The site on this DUF2251 domain-containing protein from Bacteroidota poses a problem of charge and solvation. Its strands and loops are crowded with aspartates and glutamates, interspersed with a few hydrophobic side chains, and a binder must compensate for the water it strips from each carboxylate. The binder here is an antibody Fv.

Target: MKMYIYEEEIFYPGKDIFIDSTADNENAVVFEDNEETGYFYAVERSDGLEILDALHIYNVKNIVDKDKPSTLKILWSEDESIALLSINDYYHAHFDFKSKAGYCRTGFPENGSWAKVKERELTDDLLESISKK

Starting design: VH: EVQLVESGGGLVKPGGSLKLSCAASGFTFDLYAMSWVRQTPEKRLEWVAMIRRKGKSKYYPDSVKGRFTISRDNAKNTLYLQMSSLRSEDTAMYYCAREHGSRGFDYWGQGTLVTVSS VL: DIQMTQSPASQSASLGESVTITCLASQTVAKYLAWYQQKPGKSPQLLIYAASKRADGVPSRFSGSGSGTKFSFKISSLQAEDFVSYYCQQFLFHPLTFGGGTKLEIK

A model of the two together, with the target as the first chain:
Amino acid sequence: MKMYIYEEEIFYPGKDIFIDSTADNENAVVFEDNEETGYFYAVERSDGLEILDALHIYNVKNIVDKDKPSTLKILWSEDESIALLSINDYYHAHFDFKSKAGYCRTGFPENGSWAKVKERELTDDLLESISKK
Amino acid sequence: EVQLVESGGGLVKPGGSLKLSCAASGFTFDLYAMSWVRQTPEKRLEWVAMIRRKGKSKYYPDSVKGRFTISRDNAKNTLYLQMSSLRSEDTAMYYCAREHGSRGFDYWGQGTLVTVSS
Amino acid sequence: DIQMTQSPASQSASLGESVTITCLASQTVAKYLAWYQQKPGKSPQLLIYAASKRADGVPSRFSGSGSGTKFSFKISSLQAEDFVSYYCQQFLFHPLTFGGGTKLEIK
Repeated sequence: MKMYIYEEEIFYPGKDIFIDSTADNENAVVFEDNEETGYFYAVERSDGLEILDALHIYNVKNIVDKDKPSTLKILWSEDESIALLSINDYYHAHFDFKSKAGYCRTGFPENGSWAKVKERELTDDLLESISKK
Repeated sequence: EVQLVESGGGLVKPGGSLKLSCAASGFTFDLYAMSWVRQTPEKRLEWVAMIRRKGKSKYYPDSVKGRFTISRDNAKNTLYLQMSSLRSEDTAMYYCAREHGSRGFDYWGQGTLVTVSS
Repeated sequence: DIQMTQSPASQSASLGESVTITCLASQTVAKYLAWYQQKPGKSPQLLIYAASKRADGVPSRFSGSGSGTKFSFKISSLQAEDFVSYYCQQFLFHPLTFGGGTKLEIK
């Protein structure tokens, strides 16, 4: 499955950032660094901003070299059912809007109200299965 | 260089119809949501239509819903606004605007003037 | 519909001074807030998005802050070209709505 870059931005971990990406079918995600924590959200925007699922990406205090710029990308599948988060060309998180599933490298938090999977870890095998669809 | 060039404005009687065009160049058109925004003679800015990048989702305020239709031809890099049942309140400068990744409008055309007068 | 109440409607100031413009949203718009500059006879130009992020090429004397319902836009060390009109805009809810504008005039 081919992924398309919808958003690309230079940022510094620990510096406040809020990046929305809303696809044509209204599936939407947000990356936020709130100066303490980096999160990737699946959101519903039809009646305000409702967070459907939240994936932990990093704690700012654990980031090495946060004075160096990072490149953030948000990618979508052609049918806009899958969103991927990339930082410095490394995939950190993935939402599948058809299956209502979210995965991240930390696997945290274990449960989401929207996402019905208990095992939240994003693995390279999972990423490979997406690219072969 | 990003360019947006509107055309099709003019003088029209109440109840009439008009079709605006916006020619886009200097960027990959089908990667961006596009809007029409009008500025009234009182200098108020009003959003009047939006179409997402693939043309599947379209949005309108109640003031124009049912009278205006936004469309795009991604093969021709052109945005359109079909206006019908025009009223004097529709008199404005109409701008074509490109959305900056769902964060606001980062490029605007020069505008095309629509005057609705008997 | 979300009302954006922008104040003041007009403001006089001198070169080198600082000014602050405020927008109040009738309900939370999170950080979905942009600021535009409009010079006479020209179309609007984006200055600030996501409440606080400067668009490319925008000088650092322009800044924005706020979240939710209250937003501020500040111009530090006013230059001659800054005495024009400014608008805020929310883009969380449809219909998208703009503030009423602020005309900045030189004393």

All structures and outcomes below are predictions from a structural model, plausible but untested by experiment. Binder residues are marked HC (heavy chain) or LC (light chain), and unmarked residues belong to the target. Numbering is sequential along each chain. Each round is compared with the reference, the best design so far.

## Round 1: HC K56D, LC A30L

Under HC K56D and LC A30L, predicted binding is far worse. In the reference, the HC K56 backbone hydrogen-bonds to D24 and LC A30 grazes L49. The variant cannot be placed reliably. An aspartate near D24 may be repelled, but the larger leucine could also contribute. Both swaps are discarded.

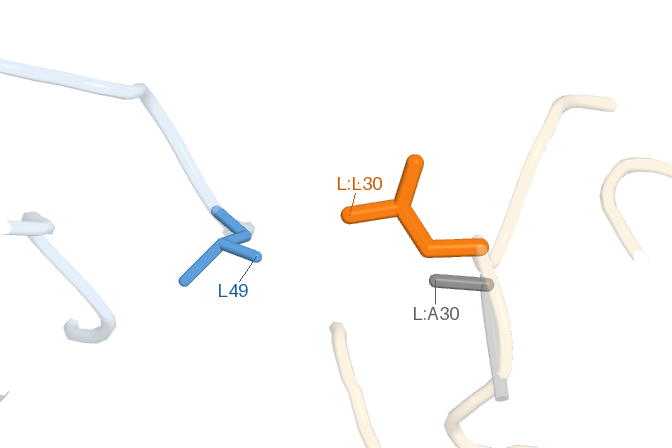
LC A30L beside target L49, with the old side chain gray, the new one orange and target residues blue. These views use one predicted model apiece and draw its polar contacts as dashes; the text counts only contacts that most of the models share.

## Round 2: HC K54N, LC L92F

Predicted affinity for the HC K54N, LC L92F variant drops sharply. The asparagine keeps contact with D24 but loses the lysine's salt bridge to E80 and hydrogen bond to the E78 backbone. Neighboring hydrogen bonds to D24 also disappear. LC F92 still lies against G48 and L49, trading packing on R45 for a backbone hydrogen bond. Either swap could be responsible, and neither is kept.

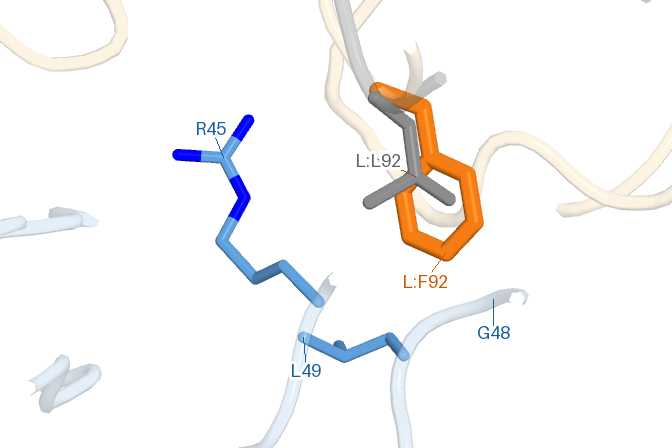
LC L92F with target R45, G48 and L49.

## Round 3: HC R53K, HC S57A

For HC R53K with HC S57A, the prediction is essentially unchanged binding, so the reference stands. Packing at HC position 53 shifts from Y6 to D24, and alanine gives up the serine's hydrogen bond to the D24 backbone. HC K54 also loses its E80 salt bridge, suggesting that this pairing is dispensable.

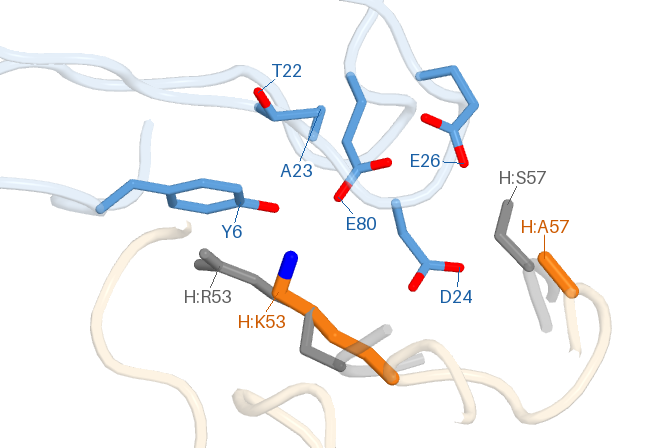
HC R53K and HC S57A with target Y6, D24 and E26.

## Round 4: HC H100R, HC R103I

Under HC H100R and HC R103I, modelled binding is better, and the variant becomes the reference. HC R100 forms a salt bridge with E9, where histidine had no stable partner. Isoleucine gives up the bridges from HC R103 to E7 and E9, while LC K53 gains a hydrogen bond to the I10 backbone. CDR-H3 may present its positive charge more favorably from the new position, although neither swap is tested alone.

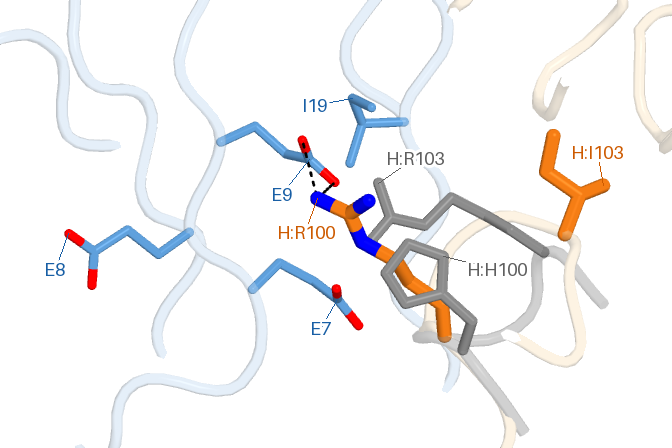
HC H100R and HC R103I with target E7, E8, E9 and I19.

## Round 5: LC Y32I, LC F91L

Predicted affinity for the LC Y32I, LC F91L variant falls steeply, and the reference is retained. Isoleucine still touches F18 and L49 but loses the tyrosine's packing against D20 and R45 and its hydrogen bond to D20. LC L91 preserves the backbone bond to R45, so removal of the tyrosine's ring and hydroxyl is the likelier cause.

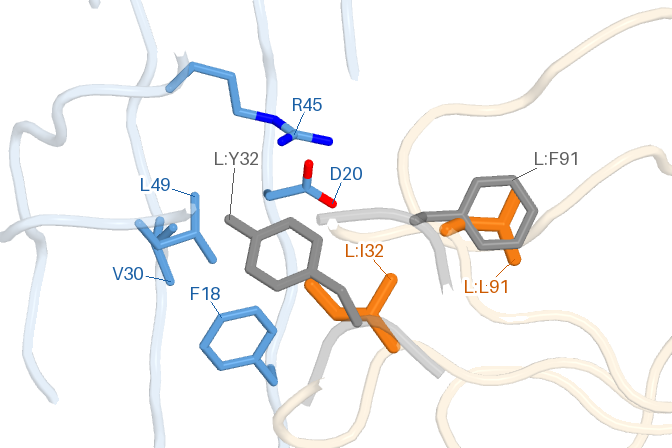
LC Y32I and LC F91L with target F18, D20, R45 and L49.

## Round 6: HC R53N, HC S57T

For HC R53N with HC S57T, the prediction is stronger binding, and both swaps are carried forward. Asparagine exchanges the arginine's Y6 and D24 contacts for a hydrogen bond to E80. Threonine retains a bond to the D24 backbone and, with its extra methyl group, packs against E26 where serine hydrogen-bonded. HC K54 switches its salt bridge from E80 to E78, and HC R52 no longer sits close to R45, which may relieve repulsion.

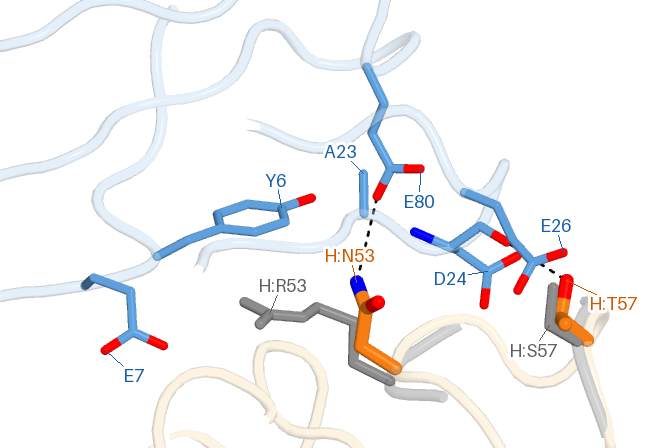
HC R53N and HC S57T with target Y6, D24, E26 and E80.

## Round 7: HC Y59W, LC S52D

Under HC Y59W and LC S52D, computed binding is worse, and neither swap is kept. Tryptophan hydrogen-bonds to E26 as tyrosine does, but no longer packs against it. LC D52 replaces a serine that had no lasting contact and brings negative charge near D16. Poorer packing and repulsion are both plausible costs.

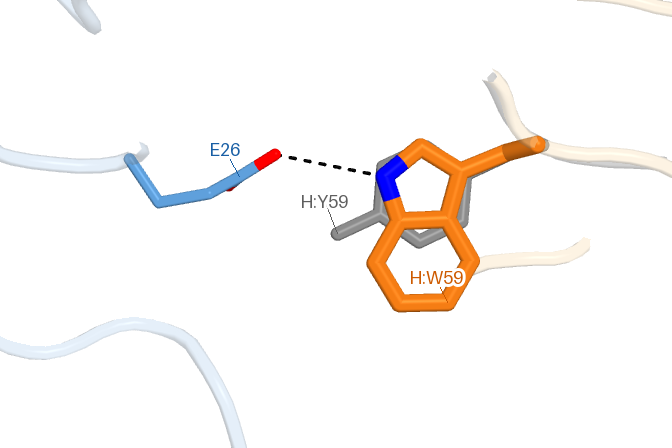
HC Y59W with target E26.

## Round 8: HC G101V, LC A30T

Predicted affinity for the HC G101V, LC A30T variant goes down, leaving the reference in place. Valine rests against D20 and T22, but the glycine's backbone hydrogen bond to E7 is lost. Threonine forfeits the alanine's marginal contact with L49, and LC F91 loses its bond to R45. A branched side chain may restrict CDR-H3 enough to outweigh the added packing.

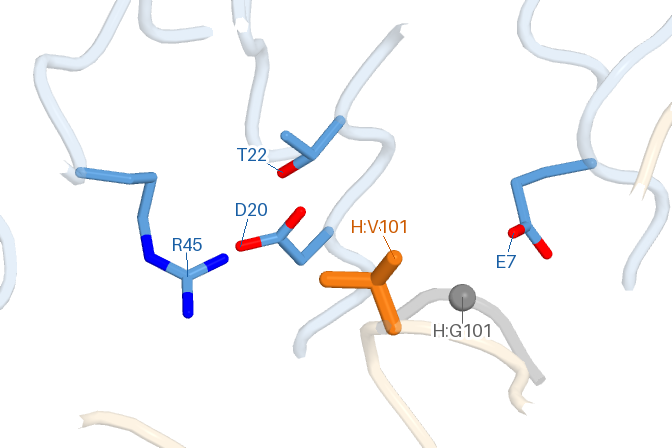
HC G101V with target E7, D20, T22 and R45.

## Round 9: HC T57D, LC S52P

For HC T57D with LC S52P, the prediction is much weaker binding, and both are discarded. No dependable arrangement of the complex emerges. HC T57 contacts D24 and E26 in the reference, so aspartate would probably face two like charges. LC S52 has no stable contact, but proline could distort CDR-L2.

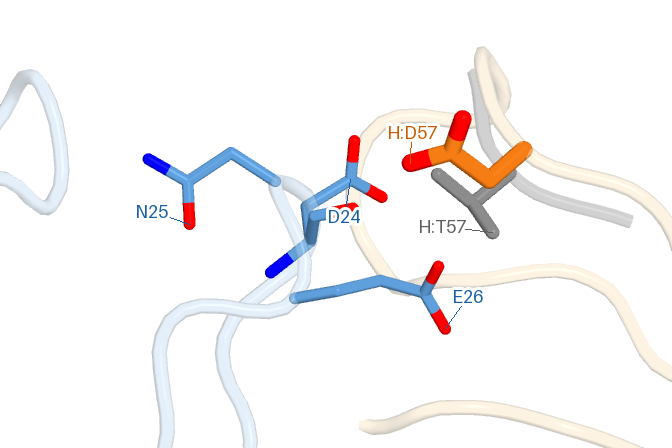
HC T57D, superimposed on the reference pose, with target D24, N25 and E26.

## Round 10: HC N53H, LC L96W

Under HC N53H and LC L96W, predicted binding is worse, so the reference holds. Histidine replaces the hydrogen bond to E80 with packing on Y6 and a backbone bond to D24, while HC K54 loses its E78 salt bridge. Neither residue at LC position 96 engages the target consistently, so any effect of the bulkier tryptophan is probably indirect.

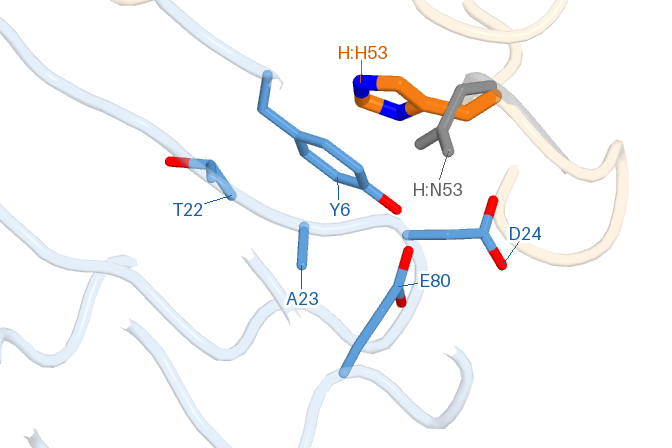
HC N53H with target Y6, D24 and E80.

## Round 11: HC I103N, LC K53Q, LC F93Y

Predicted affinity for the HC I103N, LC K53Q, LC F93Y variant goes up, making it the reference. Glutamine trades the lysine's bond to the I10 backbone for one to the F18 backbone and packs against I17. LC Y93 extends contact from G48 to D47. HC I103, by now resting on I19 and D20, gives way to an asparagine without a steady partner. The light-chain contacts may explain the gain, but the three effects cannot be separated.

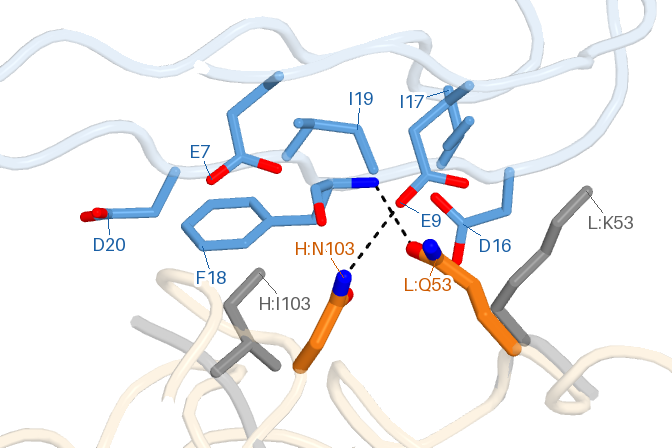
LC K53Q and HC I103N with target I17, F18, I19 and D20.

## Round 12: HC A33G, HC N53H

For HC A33G with HC N53H, the prediction is little change in binding, and neither is adopted. HC N53 now hydrogen-bonds to Y6, E80 and the D24 backbone, whereas histidine packs against Y6 and A23. New bonds from HC T57 to D24 may compensate. HC position 33 makes no stable contact either way. Histidine thus appears tolerable here, so the loss in round 10 may reflect LC L96W or the different background.

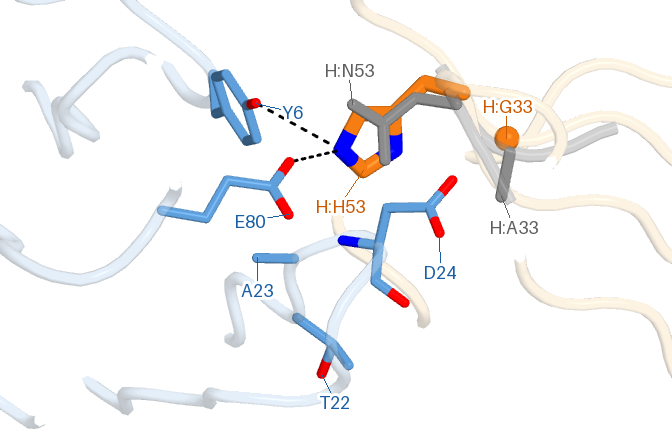
HC N53H and HC A33G with target Y6, A23, D24 and E80.

## Round 13: HC R52T, HC K54H, LC Y49S

Under HC R52T, HC K54H and LC Y49S, modelled binding is far worse, and all three are dropped. In the reference, HC R52 forms a salt bridge with E26, HC K54 reaches D24, E78 and E80, and LC Y49 hydrogen-bonds to E9. The variant has no reliable pose. Shorter side chains and less positive charge probably suit these acidic patches poorly.

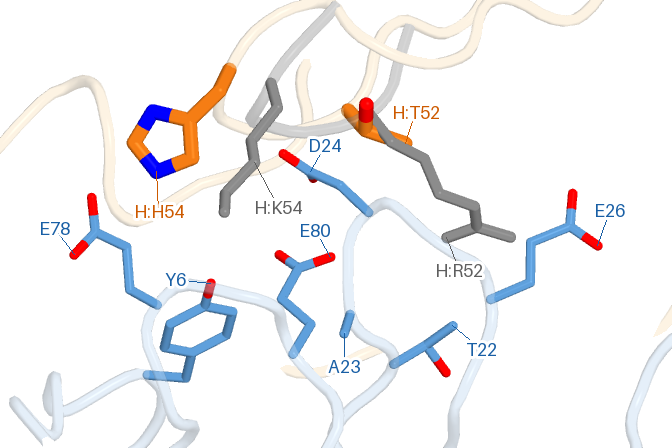
HC K54H and HC R52T with target D24, E26, E78 and E80.

## Round 14: LC F91L, LC L92P

Predicted affinity for the LC F91L, LC L92P variant falls substantially, and the reference stays. Both backbone hydrogen bonds to R45 vanish, along with packing on G48 and L49, and proline only brushes R45. Because LC L91 keeps its bond in round 5, the likelier cause is proline, which constrains the backbone and lacks an amide hydrogen.

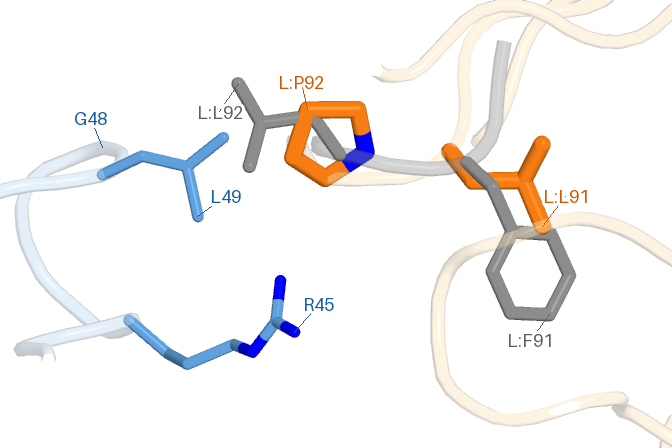
LC L92P and LC F91L with target R45, G48 and L49.

## Round 15: HC R100L, LC Y32A

For HC R100L with LC Y32A, the prediction is greatly reduced binding, and neither is retained. The complex cannot be modelled with confidence. Leucine cannot reproduce the arginine's salt bridge to E9, and alanine is presumably too small to span F18, D20, R45 and L49 as tyrosine does.

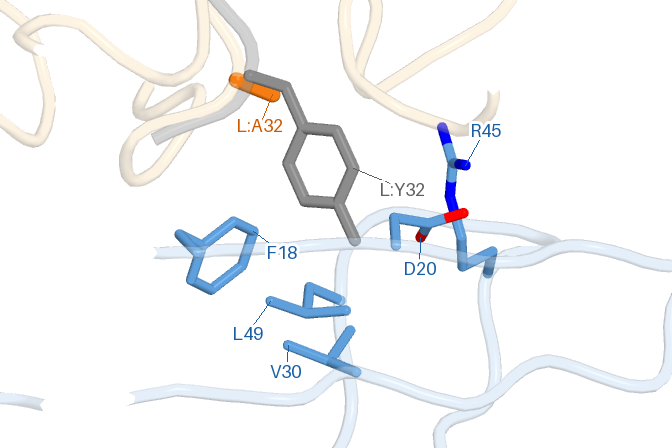
LC Y32A, superimposed on the reference pose, with target F18, D20, R45 and L49.

## The resulting design

The best design is that of round 11, predicted to bind far better than the start, with a confidently modelled interface. It carries HC R53N, HC S57T, HC H100R, HC R103N, LC K53Q and LC F93Y.

Final design: VH: EVQLVESGGGLVKPGGSLKLSCAASGFTFDLYAMSWVRQTPEKRLEWVAMIRNKGKTKYYPDSVKGRFTISRDNAKNTLYLQMSSLRSEDTAMYYCARERGSNGFDYWGQGTLVTVSS VL: DIQMTQSPASQSASLGESVTITCLASQTVAKYLAWYQQKPGKSPQLLIYAASQRADGVPSRFSGSGSGTKFSFKISSLQAEDFVSYYCQQFLYHPLTFGGGTKLEIK

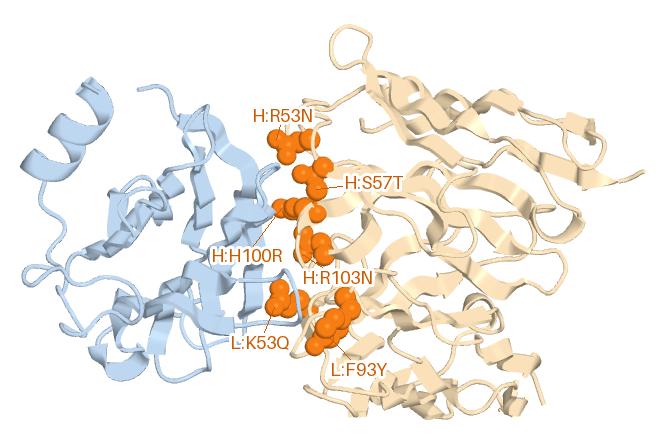
The final complex, with the target pale blue, the binder pale orange and side chains that differ from the start as orange spheres.

The predictions favor well-placed positive charge supported by neutral hydrogen-bonding groups. HC R52 pairs with E26, HC R100 pairs with E9, and HC K54 reaches across D24, E78 and E80. Around them, an amide at HC position 53 and hydroxyl-bearing HC T57, HC Y59 and LC Y49 suit the acidic surface. Near F18 and L49, the preferred residues are LC Y32 for its ring and hydroxyl, LC Q53 for bonding to the target backbone, and LC L92 and LC Y93 for packing, with the CDR-L3 backbone free to engage R45.

Since the swaps come in groups, individual preferences remain inferences. The predictions argue against acidic residues near D16, D24 or E26, proline at LC positions 52 and 92, added bulk at HC G101, and smaller replacements for LC Y32, HC R52 or HC K54.